Reshaping a minibinder against a DUF2442 protein

The starting design was a helical minibinder of 94 residues, with its first and fourth helices resting against a DUF2442 domain-containing protein from Sphingobacteriaceae. All structures here were modeled, so every effect on binding is a prediction rather than a measurement.

Target: MAQFTSRKQEKKVKVTFANGLLFVEKADGKQQVFPLEWFPKLLNATEEELEDWEQTGSGIRFNKLDTDIPI

Starting binder: PSEEERARRRARIYRRYMRRLDPLNDSLTRDILAFIARNPEGMPALGPPASSAALAAGLSPETRREARRLRRKRRRTGRKMERTLREMAAALAQ

Predicted structure:
Amino acid sequence: MAQFTSRKQEKKVKVTFANGLLFVEKADGKQQVFPLEWFPKLLNATEEELEDWEQTGSGIRFNKLDTDIPI
Amino acid sequence: PSEEERARRRARIYRRYMRRLDPLNDSLTRDILAFIARNPEGMPALGPPASSAALAAGLSPETRREARRLRRKRRRTGRKMERTLREMAAALAQ
């Protein structure tokens, strides 16, 4: 899987995709790593779909993929 | 029930299930980050098997074994996560 970084200015978390893994860096600098296969809709998503995410009260949500990741 | 009451119920359900989900992900996160720190060249071996096999061939036997153990742990953890997430979704639907 190709490396892809998805970041938006002024977000409290940073989201990076690499080697089938989703890296989430929270505002306090702590990291979480999620294998993408845990969220099948993300595996075959386009770059545009993966860039369209937002932080929610319970985690992060990929809007076009109807996928929420609790963090 | 009011929107505020529904939001409080959802928050209670999320907290209950996050107590179960967080340790599973924390354990896997810790192991993956330690592997990457020790073996930055080994990170591609953690990817899907179809894309990782050729890249793993250039790694030491010890690093390949470590990557395999992590892939097994992520599968086992993934089953527990999936089960817990399904239970949470069912609770939220009630």

The binder's first helix lay along a target strand, where Asn25 and Thr29 hydrogen-bonded to the backbone of the target's Val33. From the fourth helix, Thr77 and Met81 leaned on the target's Trp38, while Arg74 formed a salt bridge with its Glu37.

For the N25Y/L33S/M43Q design, predicted affinity stayed about level. Tyrosine gave up Asn25's hydrogen bonds to the target's Gln32 and Val33 but reached its Trp38 and the backbone of Pro70. Ser33 only grazed the target, and Gln43 traded target Phe23 for Asn19 and Leu21. Gains and losses may have canceled, and the start remained the working design.

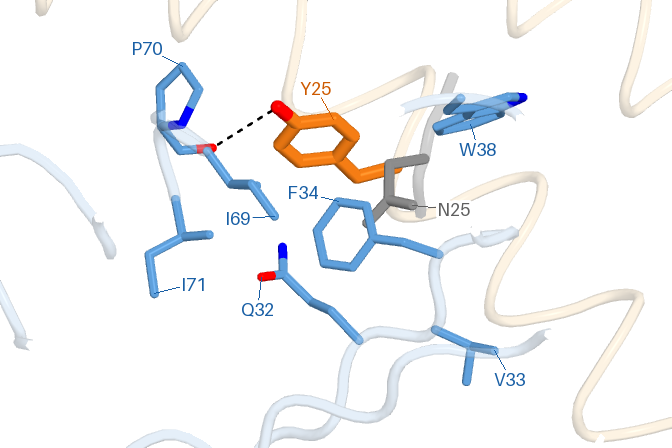
N25Y near target Gln32, Val33, Trp38 and Pro70, with the old side chain gray, the new one orange and target residues blue. Each close-up shows one of several predicted models, with close polar atoms joined by dashes; the description keeps to bonds found in a majority of the models.

With Y14N/T29M/G78L, binding probably deteriorated sharply. The model could not place this binder reliably, leaving no new contacts to interpret. Methionine lacks the hydroxyl that Thr29 could offer the target's backbone, and leucine might crowd the target's Trp38, but neither explanation was tested alone.

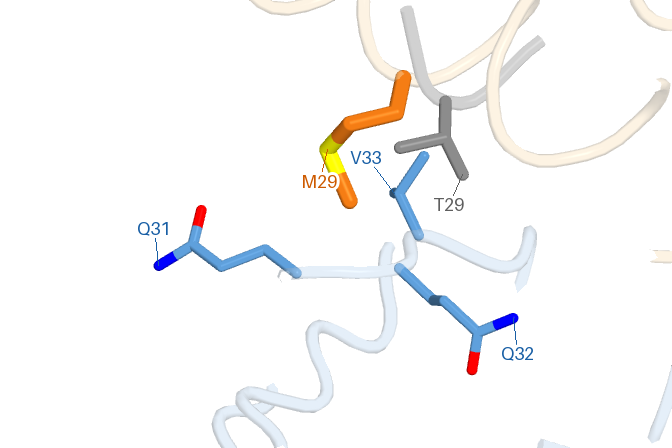
T29M beside target Gln31, Gln32 and Val33.

Next came I32M/M43L/R74M, predicted to bind far more strongly, and it became the working design. Met32 kept isoleucine's contacts with target Leu21 and Val33, while Leu43 settled against target Asn19. Met74 still lay on the target's Pro35, and its backbone now hydrogen-bonded to Trp38. The salt bridge to Glu37 passed to the binder's Arg71. An uncharged chain may suit the surface of a proline, though the credit belongs to the trio.

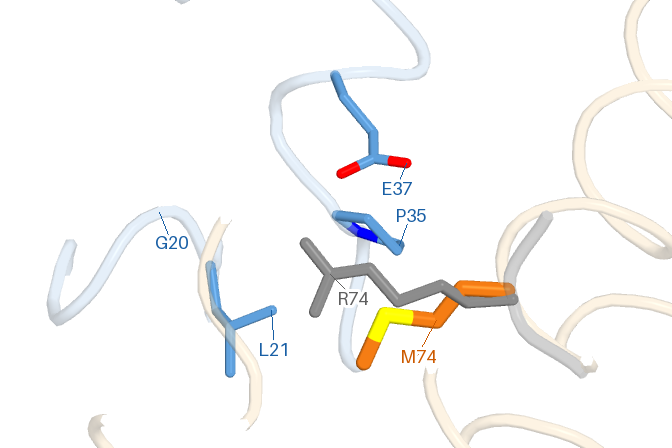
R74M near target Pro35 and Glu37.

What L85M did, in the model, was boost binding. Leu85 had only brushed the target's Pro70, whereas methionine rested on both Pro70 and Phe39, and the binder's Leu21 also came onto Pro70. The longer, flexible side chain likely reached a hydrophobic patch that branched leucine could not cover. Met85 was carried forward.

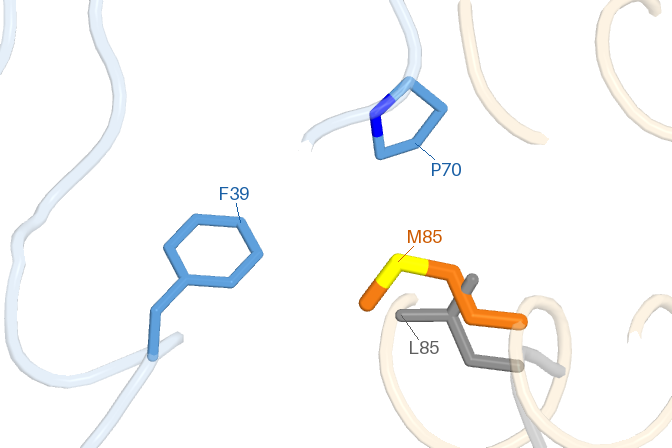
L85M beside target Phe39 and Pro70.

For L28F/A56V/A67L, predicted affinity rose, and all three mutations joined the working design. Phe28 kept leucine's contacts with target Pro35 and Trp38 and extended to Val33. Met74 now touched the target's Glu37, while Arg71's salt bridge disappeared. Positions 56 and 67 made no lasting contact with the target, so the broad aromatic ring is the likeliest contributor, although indirect effects remain possible.

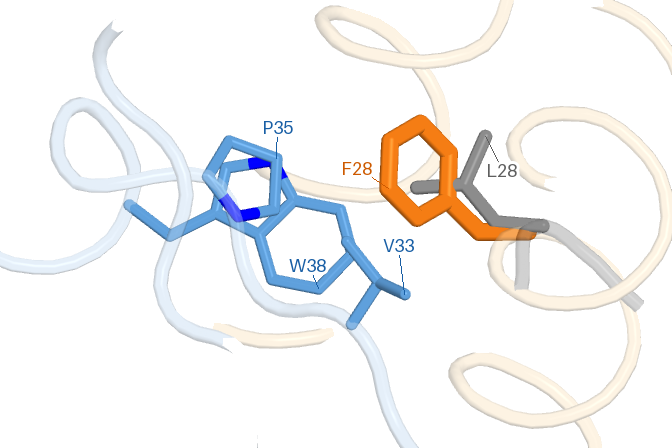
L28F against target Val33, Pro35 and Trp38.

With N25Q/F28L/L43F, binding probably weakened. Gln25 retained the hydrogen bond to the target's Val33 backbone but lost the one to Gln32. Leu28 fell short of Val33, and Met85 slipped off the target's Phe39. Phe43 spread across target Asn19, Leu21 and Phe23, apparently without making up the difference.

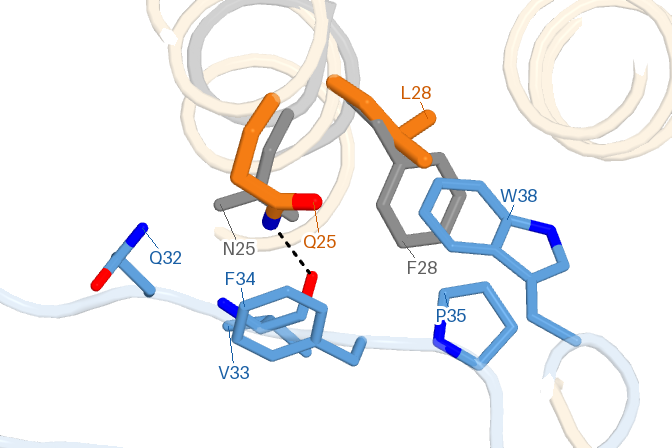
N25Q and F28L along target Gln32 through Pro35, and Trp38.

The Y14K/P44S/R75Q binder was expected to bind about as strongly as the working design, and was not kept. By now Tyr14 lay against the target's Ser58 and hydrogen-bonded to its backbone. Lysine stayed against Ser58 and bonded to the backbone of neighboring Gly57 instead, plausibly an even exchange. Positions 44 and 75 hardly met the target in either form.

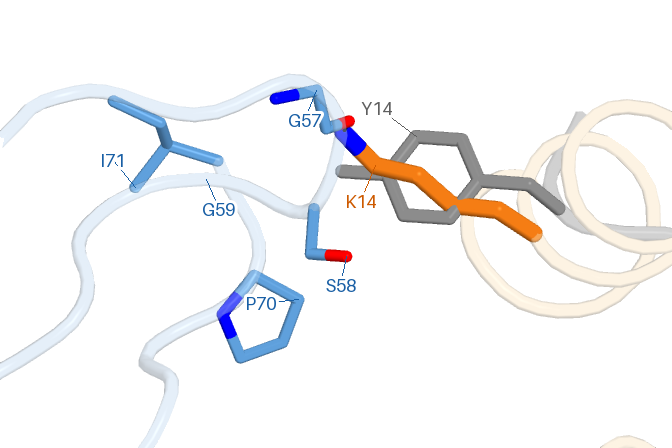
Y14K near target Gly57 and Ser58.

Y14F/F28L/A53S reduced predicted binding. Phe14, lacking a hydroxyl, lost the hydrogen bond to target Ser58 but touched Pro70, and Ser53 stayed out of the interface. Leu28 again missed the target's Val33, and Met85 again left its Phe39. Both designs that restored Leu28 fared worse, which suggests that the ring mattered.

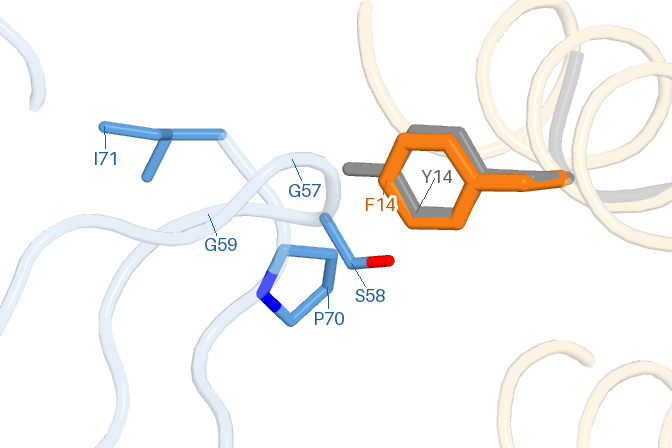
Y14F near target Ser58 and Pro70.

For P44S alone, computed affinity held about level, and the working design stood. Serine, like proline, only skimmed the target's Asn19. Small contact gains at the binder's Leu33 and Leu43 brought no clear benefit.

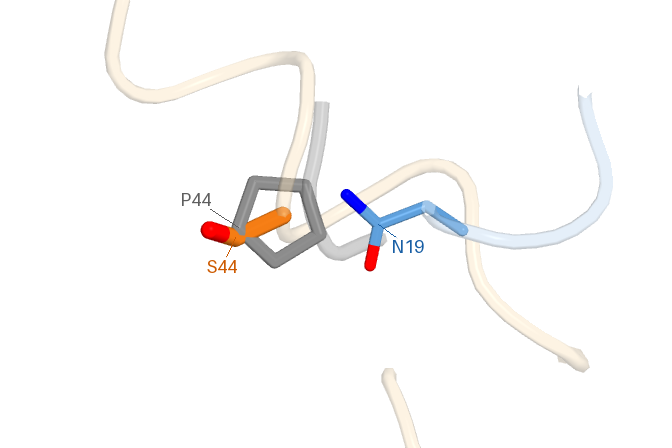
P44S beside target Asn19.

With F28Y/L43M/M85E, binding probably fell steeply. No trustworthy arrangement of the complex emerged. The mutations added a hydroxyl and a negative charge at positions that had rested on hydrophobic target residues, and either could be costly to bury.

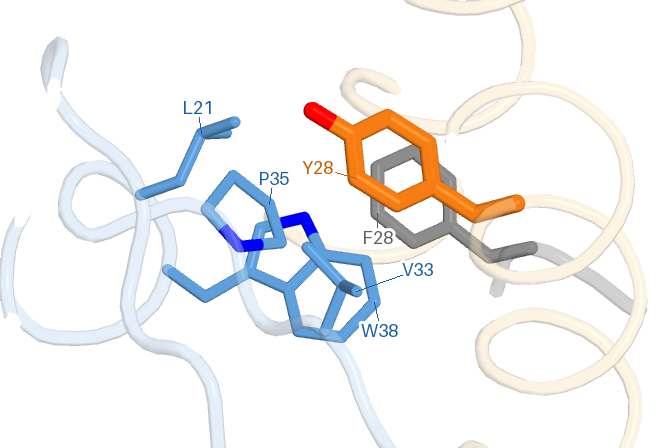
F28Y near target Val33, Pro35 and Trp38.

Next was D26Y, predicted to bind about as well as the working design. Asp26 had made no stable contact, while tyrosine hydrogen-bonded to the target's Lys26 and lay against its Gln32. The contacts do not explain why this gained nothing, and the mutation was left behind.

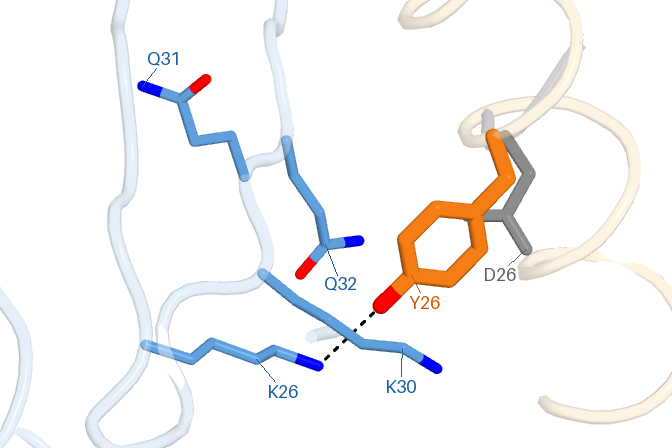
D26Y near target Lys26 and Gln32.

What F28Y/L33R/M74Q did was cut predicted binding heavily. Tyr28 touched the same target residues as phenylalanine, and Gln74 kept methionine's contacts while adding a hydrogen bond to target Glu37. Arg33 left the target's Val33 and only grazed Gln31. Serine at position 33 had been tolerated in an earlier combination, so losing leucine seems an incomplete explanation. The combined cost of bringing polar groups to a greasy surface may have mattered more.

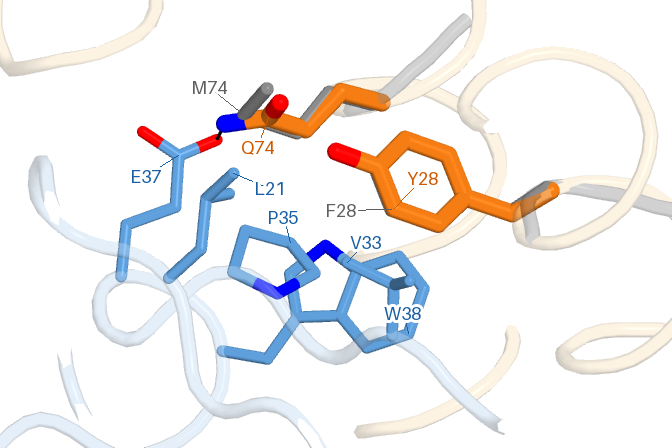
F28Y and M74Q near target Val33, Pro35, Glu37 and Trp38.

For Y14T, predicted affinity stayed about the same. Threonine still touched the target's Ser58 without the backbone hydrogen bond, implying that neither that bond nor the ring was essential. Tyr14 stayed in the working design.

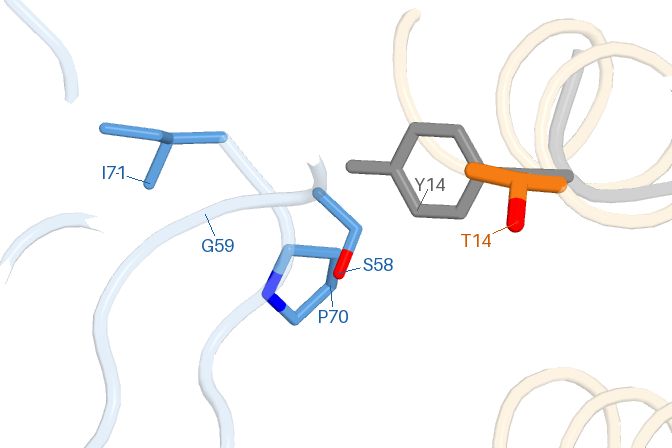
Y14T near target Ser58 and Pro70.

With Y14W, binding probably remained much as it was. Tryptophan also dropped the hydrogen bond, while covering both Ser58 and Pro70 on the target. This position seemed to accept large and small side chains alike, and tyrosine again stayed.

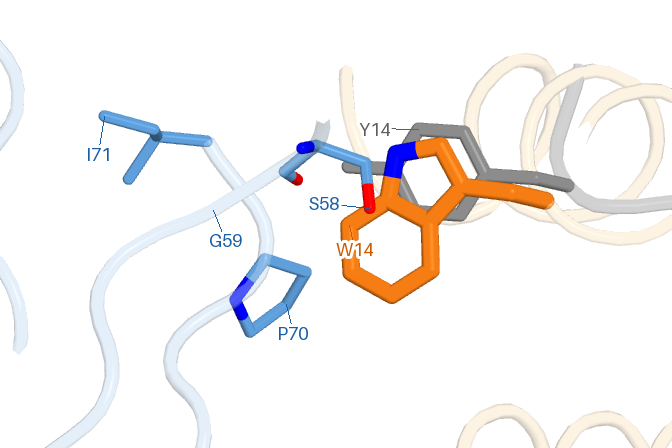
Y14W near target Ser58 and Pro70.

The D26E/G47A/M85E binder was computed to bind far more weakly. Glu26 stayed clear of the target, and Ala47, like glycine, scarcely reached its Asn19. Glu85 lost methionine's hold on target Phe39 and Pro70, and the binder's Met18 came off target Ile71. A carboxylate is a poor partner for that nonpolar patch, making M85E the main suspect, though it was never tried alone.

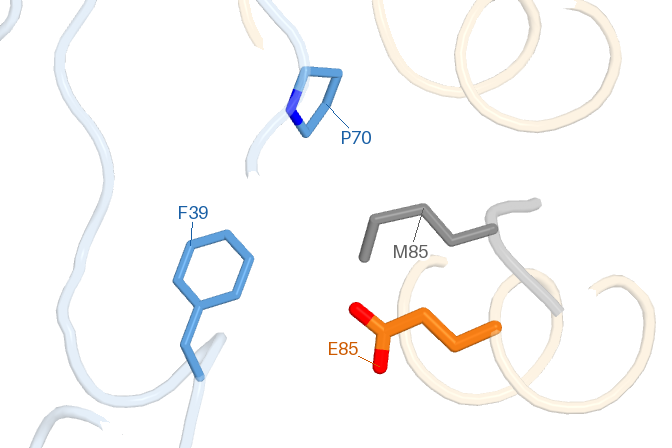
M85E beside target Phe39 and Pro70.

T29D lowered predicted binding drastically. Aspartate kept a hydrogen bond to the target's Val33 backbone but no longer rested on Gln32. Nearby, the binder's Phe28 and Leu33 came off Val33, and Met32 came off the target's Leu21. A charge so close to the strand probably disturbed the surrounding hydrophobic packing, which the hydrogen bond could not offset.

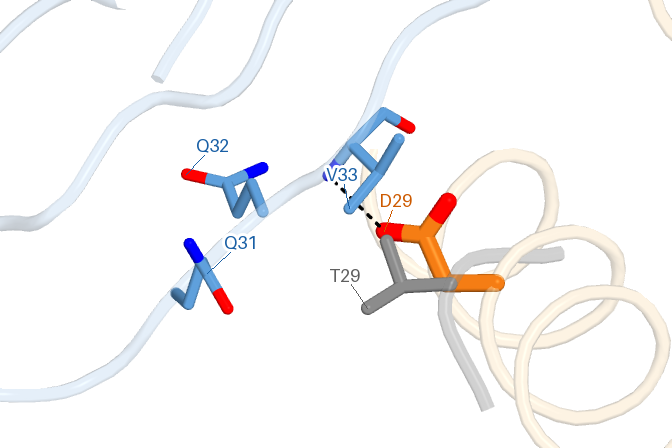
T29D beside target Gln31, Gln32 and Val33.

The best design overall carried L28F/I32M/M43L/A56V/A67L/R74M/L85M. It had a confidently modeled interface and was predicted to bind far better than the start.

Final binder: PSEEERARRRARIYRRYMRRLDPLNDSFTRDMLAFIARNPEGLPALGPPASSAALVAGLSPETRRELRRLRRKMRRTGRKMERTMREMAAALAQ

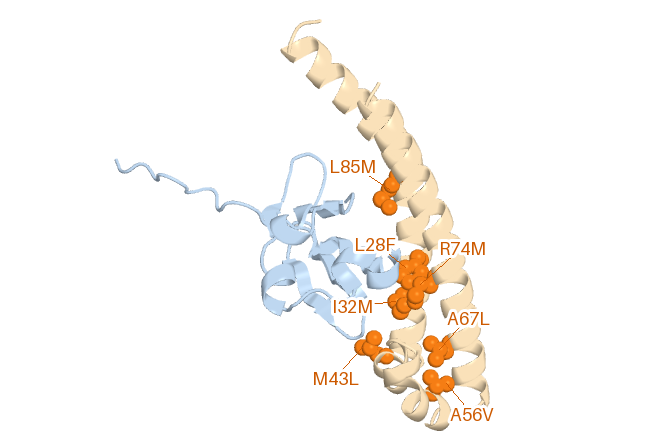
The final complex, with the target pale blue, the binder pale orange and side chains that differ from the start as orange spheres.

For this target, the predictions favor hydrophobic cover around a small polar anchor. The anchor is the binder's Asn25 and Thr29, bonded to the target's Gln32 and Val33 backbone, with a small, neutral side chain looking especially important at 29. Position 28 favors phenylalanine across target Val33, Pro35 and Trp38, and position 85 favors methionine on Phe39 and Pro70. Met32, Leu43 and Met74 helped as a group, while Thr77 and Met81 on target Trp38, Met18 on Pro70 and Ile36 on Phe23 were present from the start and never varied.

Binder positions 14, 26 and 44 appear tolerant, with little to gain from the substitutions tried. The clearest thing to avoid is aspartate at 29. The predictions also discourage glutamate at 85 and leucine or tyrosine at 28, although that evidence comes from combined mutations.